# Substitutions in a minibinder against an H-type lectin domain

The binder covers a long surface of the H-type lectin domain: a stretch of strand and loop near the N-terminus, and the adjoining helical face, which has polar side chains between hydrophobic patches. The binder has 66 residues, forming two helices joined by a loop.

Target sequence: MSAKTPRYQIEYPTISDRVADAPAINQRQSQKIEELLTRIINSRQQGRVALGQYQPNQSYSAKVTFTRPFRKTPNIAVSCSNQRLRLAIYDVSASGFTYFCWNDTNAPNDASAYFDWIGSIDEFND

Starting binder: SIDDLRELRKEIVDFIKKQNEFLEYIKSGKSDDDISEKSIEYWIKYNQKANDIILEFLEDIEEELQ

Computed backbone of the complex, before any changes:
Amino acid sequence: MSAKTPRYQIEYPTISDRVADAPAINQRQSQKIEELLTRIINSRQQGRVALGQYQPNQSYSAKVTFTRPFRKTPNIAVSCSNQRLRLAIYDVSASGFTYFCWNDTNAPNDASAYFDWIGSIDEFND
Amino acid sequence: SIDDLRELRKEIVDFIKKQNEFLEYIKSGKSDDDISEKSIEYWIKYNQKANDIILEFLEDIEEELQ
């Protein structure tokens, strides 16, 4: 009888297995490893959004759509490049999120402003 | 995440060690299987090659995620 690893359930042969069964056990092992790696790779996405120049007290809101939907609603972390701009995100789903950006200062920001985002899901803890 | 990859790598390294016990058992000739020595020799070579490939692939992915 084959065994499995405790967390990821990867099958491997033991001395109680028939040698004739070892190739099939190894095939299931390889398929499981490929599945796990695919889930890990697909559990994270990232991007950058150009914000441009905002006049004092100007705000703007828009949607960001992920290149590939997550399997479930991700956690999104953002970082804004400009000190005059306030950034919030909301309406987060598996397909994207909405951002709100506002210049709450008394002067326009530099037009090169952007924010970075990282989205991730916890594939293995529900 | 990089943490999930490291956990997966650890489990893969651990099962390779246990799988090597199986390989040593069949190389010793103590298995009571109705299987030719030629088939056993082929399986051992295949398994060792597969392990090498998996370990190399894990190193490559970790470098990309670092």

All structures and effects on binding here are computed, not measured. Each variant makes substitutions in the working design, the best binder up to that point.

## 1. Glu11Arg+Asp33Glu+Leu58Phe

Binder Glu11 hydrogen-bonds to target Thr5 and the Arg7 and Tyr8 backbone. Binder Asp33 bonds to the target's Val19 backbone, while binder Leu58 grazes target Leu37. What follows from replacing all three?

Result: The modelled interface deteriorates sharply, leaving no reliable pose. Reversing the charge at position 11 may disrupt its backbone bonds, though that substitution is not isolated.

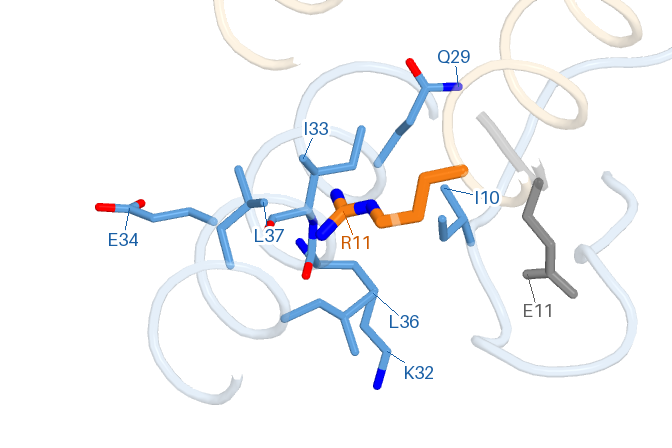
Glu11Arg overlaid on the earlier pose near target Ile10, Gln29 and Ile33, with the old side chain gray, the new orange and target residues blue. In every panel, a dashed line is a polar contact in that particular model; the text follows the consensus of the predictions, so the two can differ.

## 2. Ser1Ile+Phe22His+Phe57Gln

Binder Ser1 brushes target Ile40 and Ser43. Binder Phe22 covers target Pro13, Thr14 and Ala22, and binder Phe57 meets target Leu37. How does this variant fare?

Result: The modelled interface deteriorates greatly, and the binder's placement becomes uncertain. Polar replacements for both phenylalanines plausibly sacrifice hydrophobic packing.

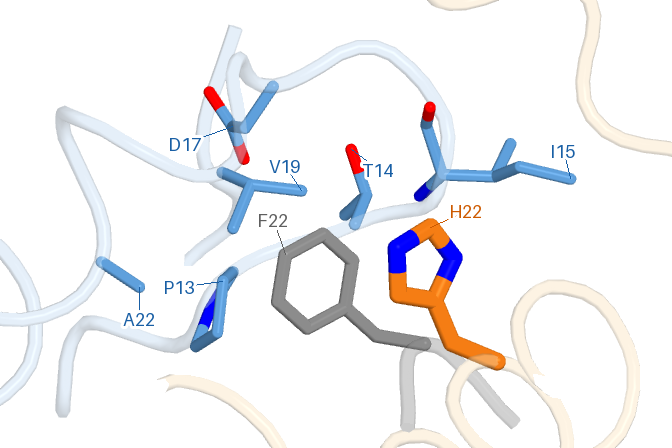
Phe22His beside target Pro13, Thr14 and Ala22.

## 3. Ile61Leu

In the binder's second helix, Ile61 rests against target Leu37. Does moving its side-chain branch matter?

Result: The modelled interface improves, and Leu61 is kept. It packs against target Ile41 instead, suggesting that leucine's shape better suits this hydrophobic patch.

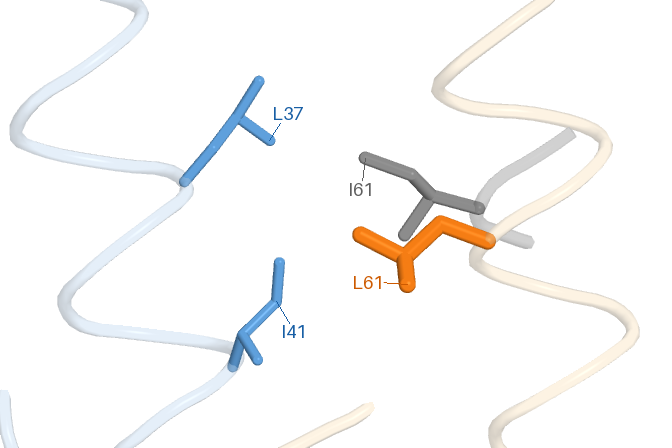
Ile61Leu with target Leu37 and Ile41.

## 4. Gln19Leu+Phe22Gly+Leu65Lys

Binder Gln19 hydrogen-bonds to target Gln29 and, like binder Phe22, touches target Pro13. Binder Leu65 scarcely reaches target Arg44. What do these substitutions do?

Result: The modelled interface deteriorates severely, with no dependable pose. Leucine's side chain cannot hydrogen-bond, while glycine removes the ring and may loosen the helix; either could contribute.

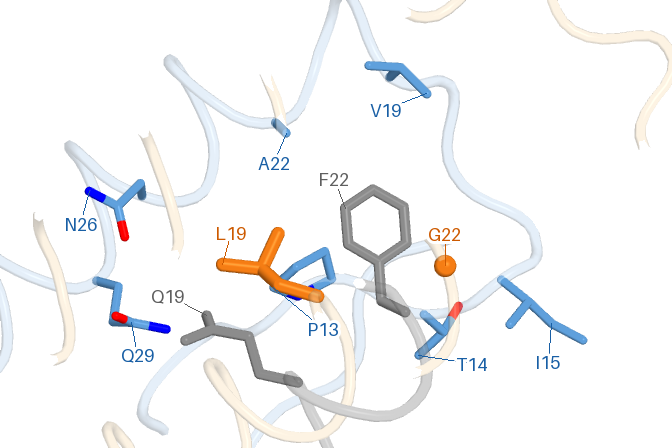
Gln19Leu+Phe22Gly overlaid on the earlier pose near target Pro13, Ala22 and Gln29.

## 5. Ile35Val+Ile54Val+Leu65Arg

Ile35 in the binder's loop contacts target Val19. Its second-helix residues Ile54 and Leu65 only skim target Ile33 and Arg44, respectively. What happens with two valines and an arginine?

Result: The modelled interface improves, and this becomes the working design. Val35 touches target Val19 and Ala20, and Val54 meets target Ile33 and Leu37. Arg65 bonds to the target's Ile40 backbone and forms a salt bridge with its Glu123. Together these gains may outweigh some lost packing and repulsion from target Arg44.

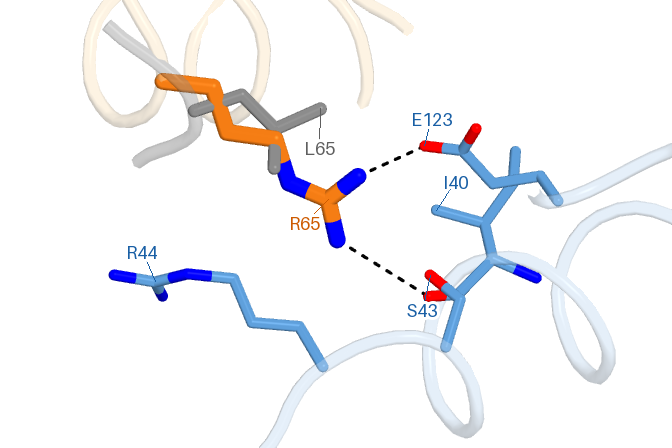
Leu65Arg near target Ile40, Arg44 and Glu123, with the old binder overlaid on the new pose.

## 6. Gln48Lys

Gln48, in the binder's second helix, makes no lasting target contact. Does a positive charge here matter?

Result: The modelled interface deteriorates. Lys48 has no steady partner either, and the scattered contact changes elsewhere offer no clear explanation.

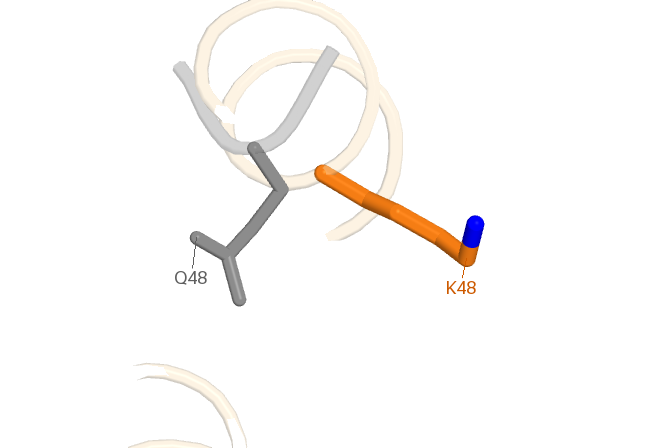
Gln48Lys, with no target residue close enough to draw.

## 7. Leu5Ile+Phe22Tyr+Phe57Ile

Binder Leu5 touches target Ile40, binder Phe22 spans target Pro13 through Ile15 plus Ala22, and binder Phe57 contacts target Leu37 and Ile41. How do the replacements compare?

Result: The modelled interface deteriorates. Ile5 keeps its partner, but Tyr22 loses target Ala22 and Ile57 loses target Ile41, so reduced packing is a plausible cause.

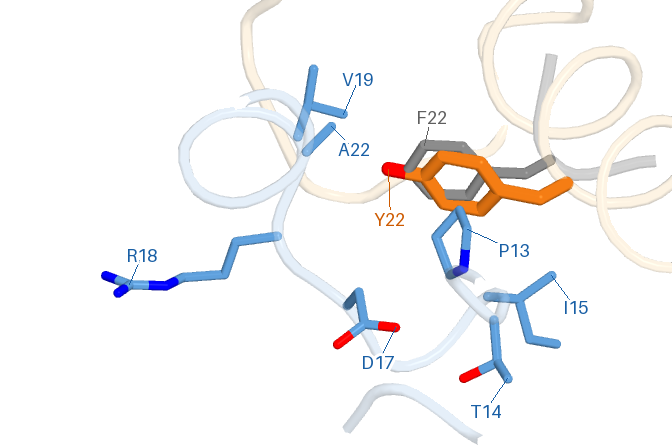
Phe22Tyr beside target Pro13, Ile15 and Ala22.

## 8. Glu11Asp+Gln19Asn+Phe22Tyr

Binder Glu11 and Gln19 hydrogen-bond to target Thr5 and Gln29, respectively, and binder Phe22 covers target Pro13. What if the polar side chains shorten and the ring gains a hydroxyl?

Result: No trustworthy pose emerges, and the modelled interface deteriorates greatly. Two shortened side chains may struggle to reach their partners simultaneously.

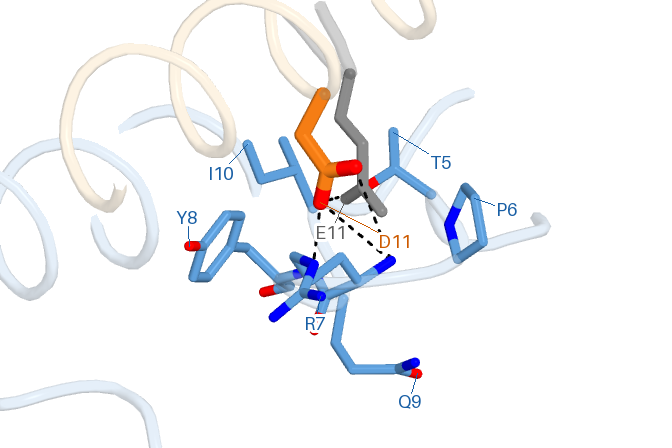
Glu11Asp beside target Thr5, Arg7 and Tyr8.

## 9. Gln19Asp

In the binder's first helix, Gln19 touches target Pro13 while bonding to target Gln29. What does aspartate do here?

Result: The modelled interface deteriorates. Asp19 retains the hydrogen bond but loses the proline contact, suggesting that glutamine's length or neutrality matters.

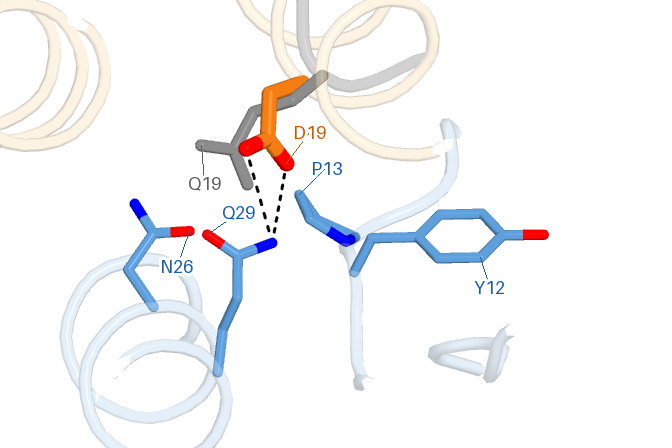
Gln19Asp with target Pro13 and Gln29.

## 10. Phe15Gln+Phe22Val+Asn47Asp

Binder Phe15 lies among target Thr5, Ile10, Tyr12, Gln29 and Ile33. Binder Phe22 covers the target's Pro13 loop, and binder Asn47 bonds to target Ser30. What is the effect of changing them together?

Result: The modelled interface deteriorates steeply, and the binder cannot be placed reliably. Removing both rings probably costs buried surface, although the new charge could also contribute.

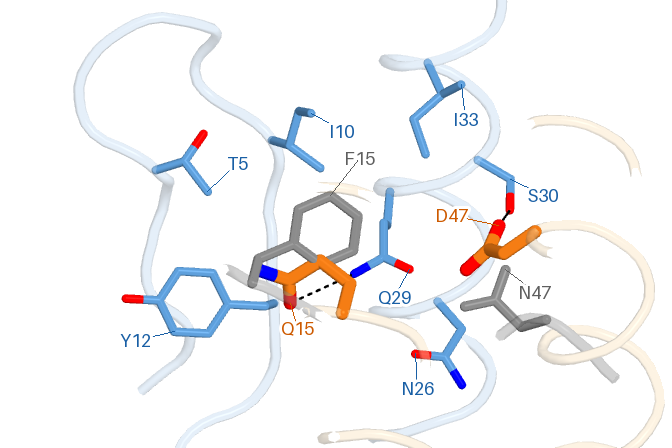
Phe15Gln+Asn47Asp near target Tyr12, Asn26, Gln29 and Ser30.

## 11. Glu11Asp+Phe22Tyr+Asp33Glu

Binder Glu11 lies along target Thr5 through Tyr8, binder Phe22 reaches target Ala22, and binder Asp33 bonds to the target's Val19 and Ala20 backbone. How do these conservative substitutions fare?

Result: The modelled interface deteriorates. Tyr22 gains a bond to the target's Asp17 backbone, but the substituted residues lose target Pro6, Ala22 and Ala20, so exact fit seems important. The setback is milder than in variant 8, hinting that Gln19Asn was costly there.

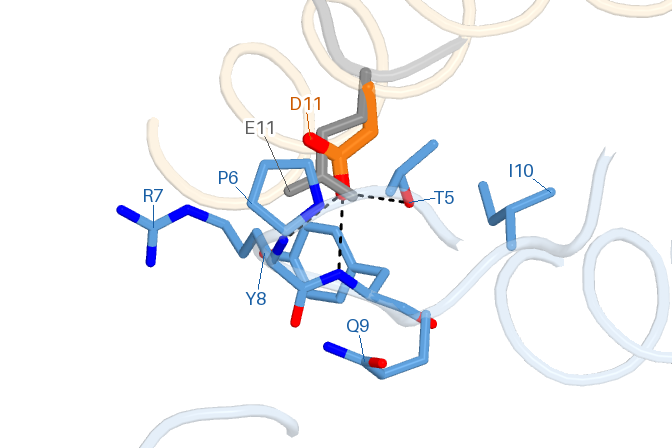
Glu11Asp alongside target Thr5, Pro6, Arg7 and Tyr8.

## 12. Leu5Ile+Glu7Leu+Phe15Met

On the binder's first helix, Leu5 touches target Ile40, Glu7 forms a salt bridge with target Arg7, and Phe15 sits among target Ile10, Tyr12 and Ile33. What comes of exchanging these three?

Result: The modelled interface improves, and all three enter the working design. Ile5 keeps target Ile40, Leu7 packs against target Arg7 and Tyr8, and Met15 retains target Thr5, Tyr12 and Gln29. Binder Asp4 and Arg65 gain hydrogen bonds. A better overall fit may offset the lost salt bridges and ring contacts, but no single substitution can be credited.

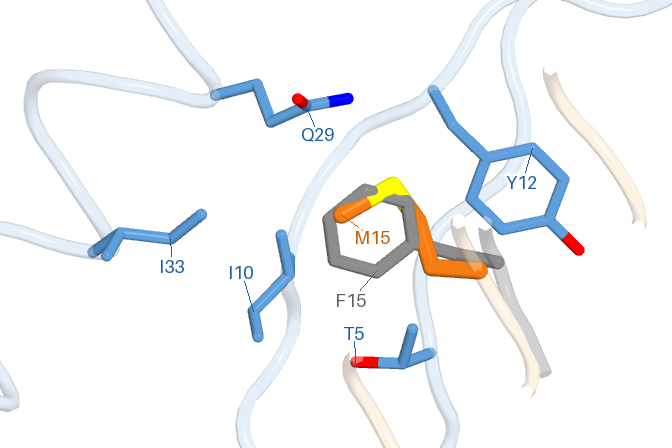
Phe15Met among target Thr5, Ile10, Tyr12, Gln29 and Ile33.

## 13. Leu7Glu+Met15Phe+Gln19Asp

Binder Leu7 contacts target Arg7 and Tyr8, while binder Met15 and Gln19 both meet target Gln29. What if two starting residues return alongside Asp19?

Result: The modelled interface deteriorates. The salt bridge and ring contacts return, but Asp19 again misses target Pro13. This agrees with variant 9, though the reversions may share responsibility.

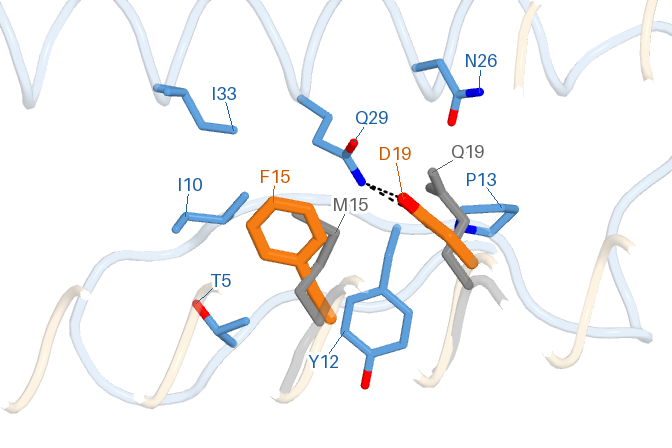
Met15Phe+Gln19Asp near target Tyr12, Pro13 and Gln29.

## 14. Phe22Tyr+Ile26Leu+Ile44Ser

Binder Phe22 and Ile26 contact target Ala22 and Val19, respectively, while binder Ile44 grazes target Ala22 and Asn26. How does this region respond?

Result: The modelled interface deteriorates. Leu26 keeps its partner, Ser44 has none, and Tyr22 again loses target Ala22. Binder Ile40 also parts from target Val19 and Pro23, suggesting looser local packing.

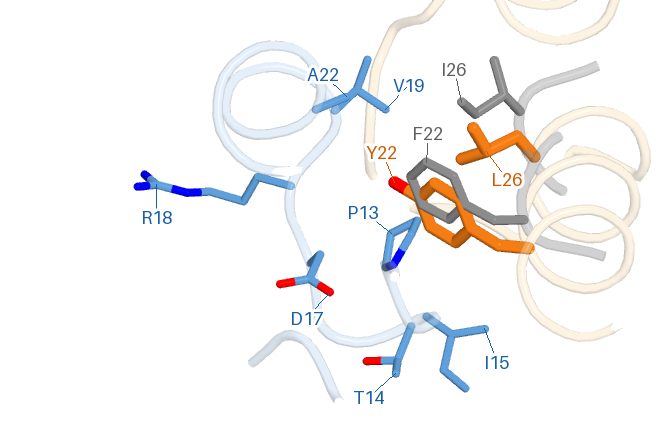
Phe22Tyr+Ile26Leu near target Ile15, Val19 and Ala22.

## 15. Leu7Lys+Glu11Gln+Arg65Met

Binder Leu7 and Glu11 lie against target Arg7 and Tyr8. Binder Arg65 hydrogen-bonds to target Ser43 and the Ile40 and Ile41 backbone. What does altering these charges do?

Result: The modelled interface deteriorates sharply. Gln11 keeps its hydrogen bonds, but Lys7 puts positive charge beside target Arg7, and Met65 merely brushes target Arg44. Repulsion and the loss of arginine's bonds probably combine.

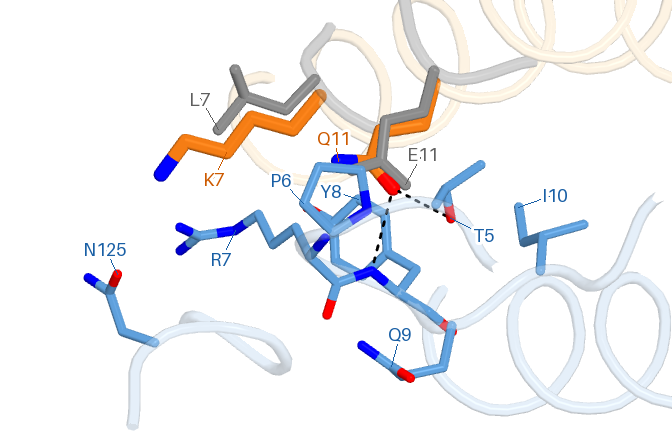
Leu7Lys+Glu11Gln beside target Thr5, Arg7 and Tyr8.

## 16. Glu11Asp+Tyr25Leu+Asp33Phe

Binder Glu11 contacts target Thr5 through Tyr8, binder Tyr25 touches target Ile15, and binder Asp33 bonds to the target's Val19 and Ala20 backbone. How does this combination compare?

Result: The modelled interface deteriorates greatly. Leu25 keeps its partner, but Asp11 packs less extensively and Phe33 makes no lasting contact. Losing those loop hydrogen bonds is a likely contributor.

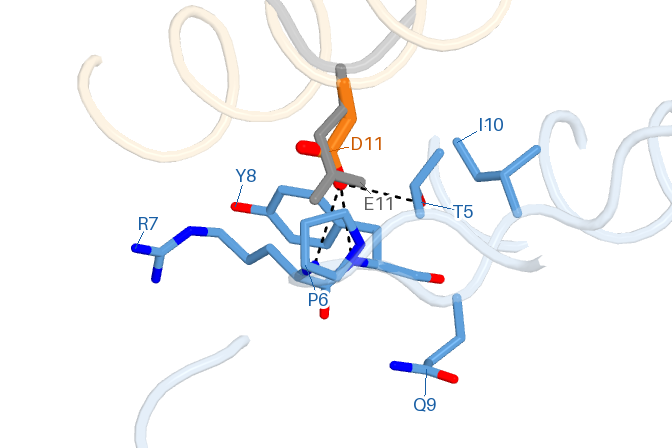
Glu11Asp with target Thr5 through Ile10.

## What the target wants from a binder

The best design is variant 12, carrying Leu5Ile+Glu7Leu+Phe15Met+Ile35Val+Ile54Val+Ile61Leu+Leu65Arg. Its modelled interface is greatly improved over the start.

Final binder: SIDDIRLLRKEIVDMIKKQNEFLEYIKSGKSDDDVSEKSIEYWIKYNQKANDIVLEFLEDLEEERQ

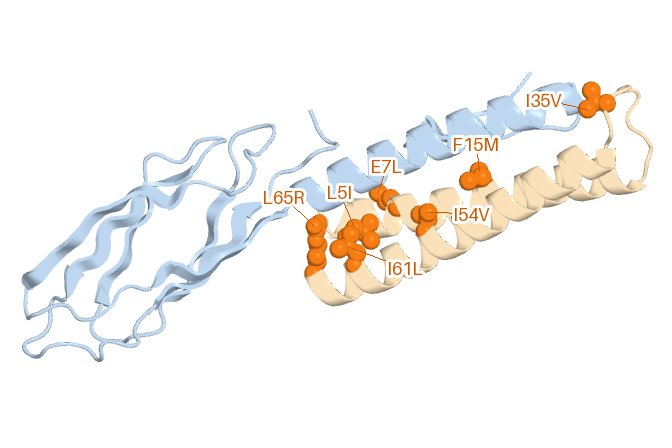
The final complex, with the target pale blue, the binder pale orange and side chains that differ from the start as orange spheres.

The predictions favor polar side chains of suitable reach: binder Glu11 and Asp33 against the target's backbone, Gln19 between target Pro13 and Gln29, Asn47 beside target Ser30, and Arg65 at the target's Ile40 and Ile41 backbone.

They also favor hydrophobic packing, with binder Phe22 over the target's Pro13 loop, Leu7 and Met15 along its N-terminal stretch, and Val35 at its Ala20. Binder Ile5, Val54 and Phe57 cover the target's helix from Ile33 to Ile41, and leucine is preferred to isoleucine at binder position 61.

The predictions disfavor Asp19 and Lys48 in the binder, each tested alone. Every variant replacing binder Glu11, Phe22, Asp33 or Phe57 also fares worse, as does the one placing lysine beside target Arg7. Those substitutions come only in combinations, so their individual costs remain inferred.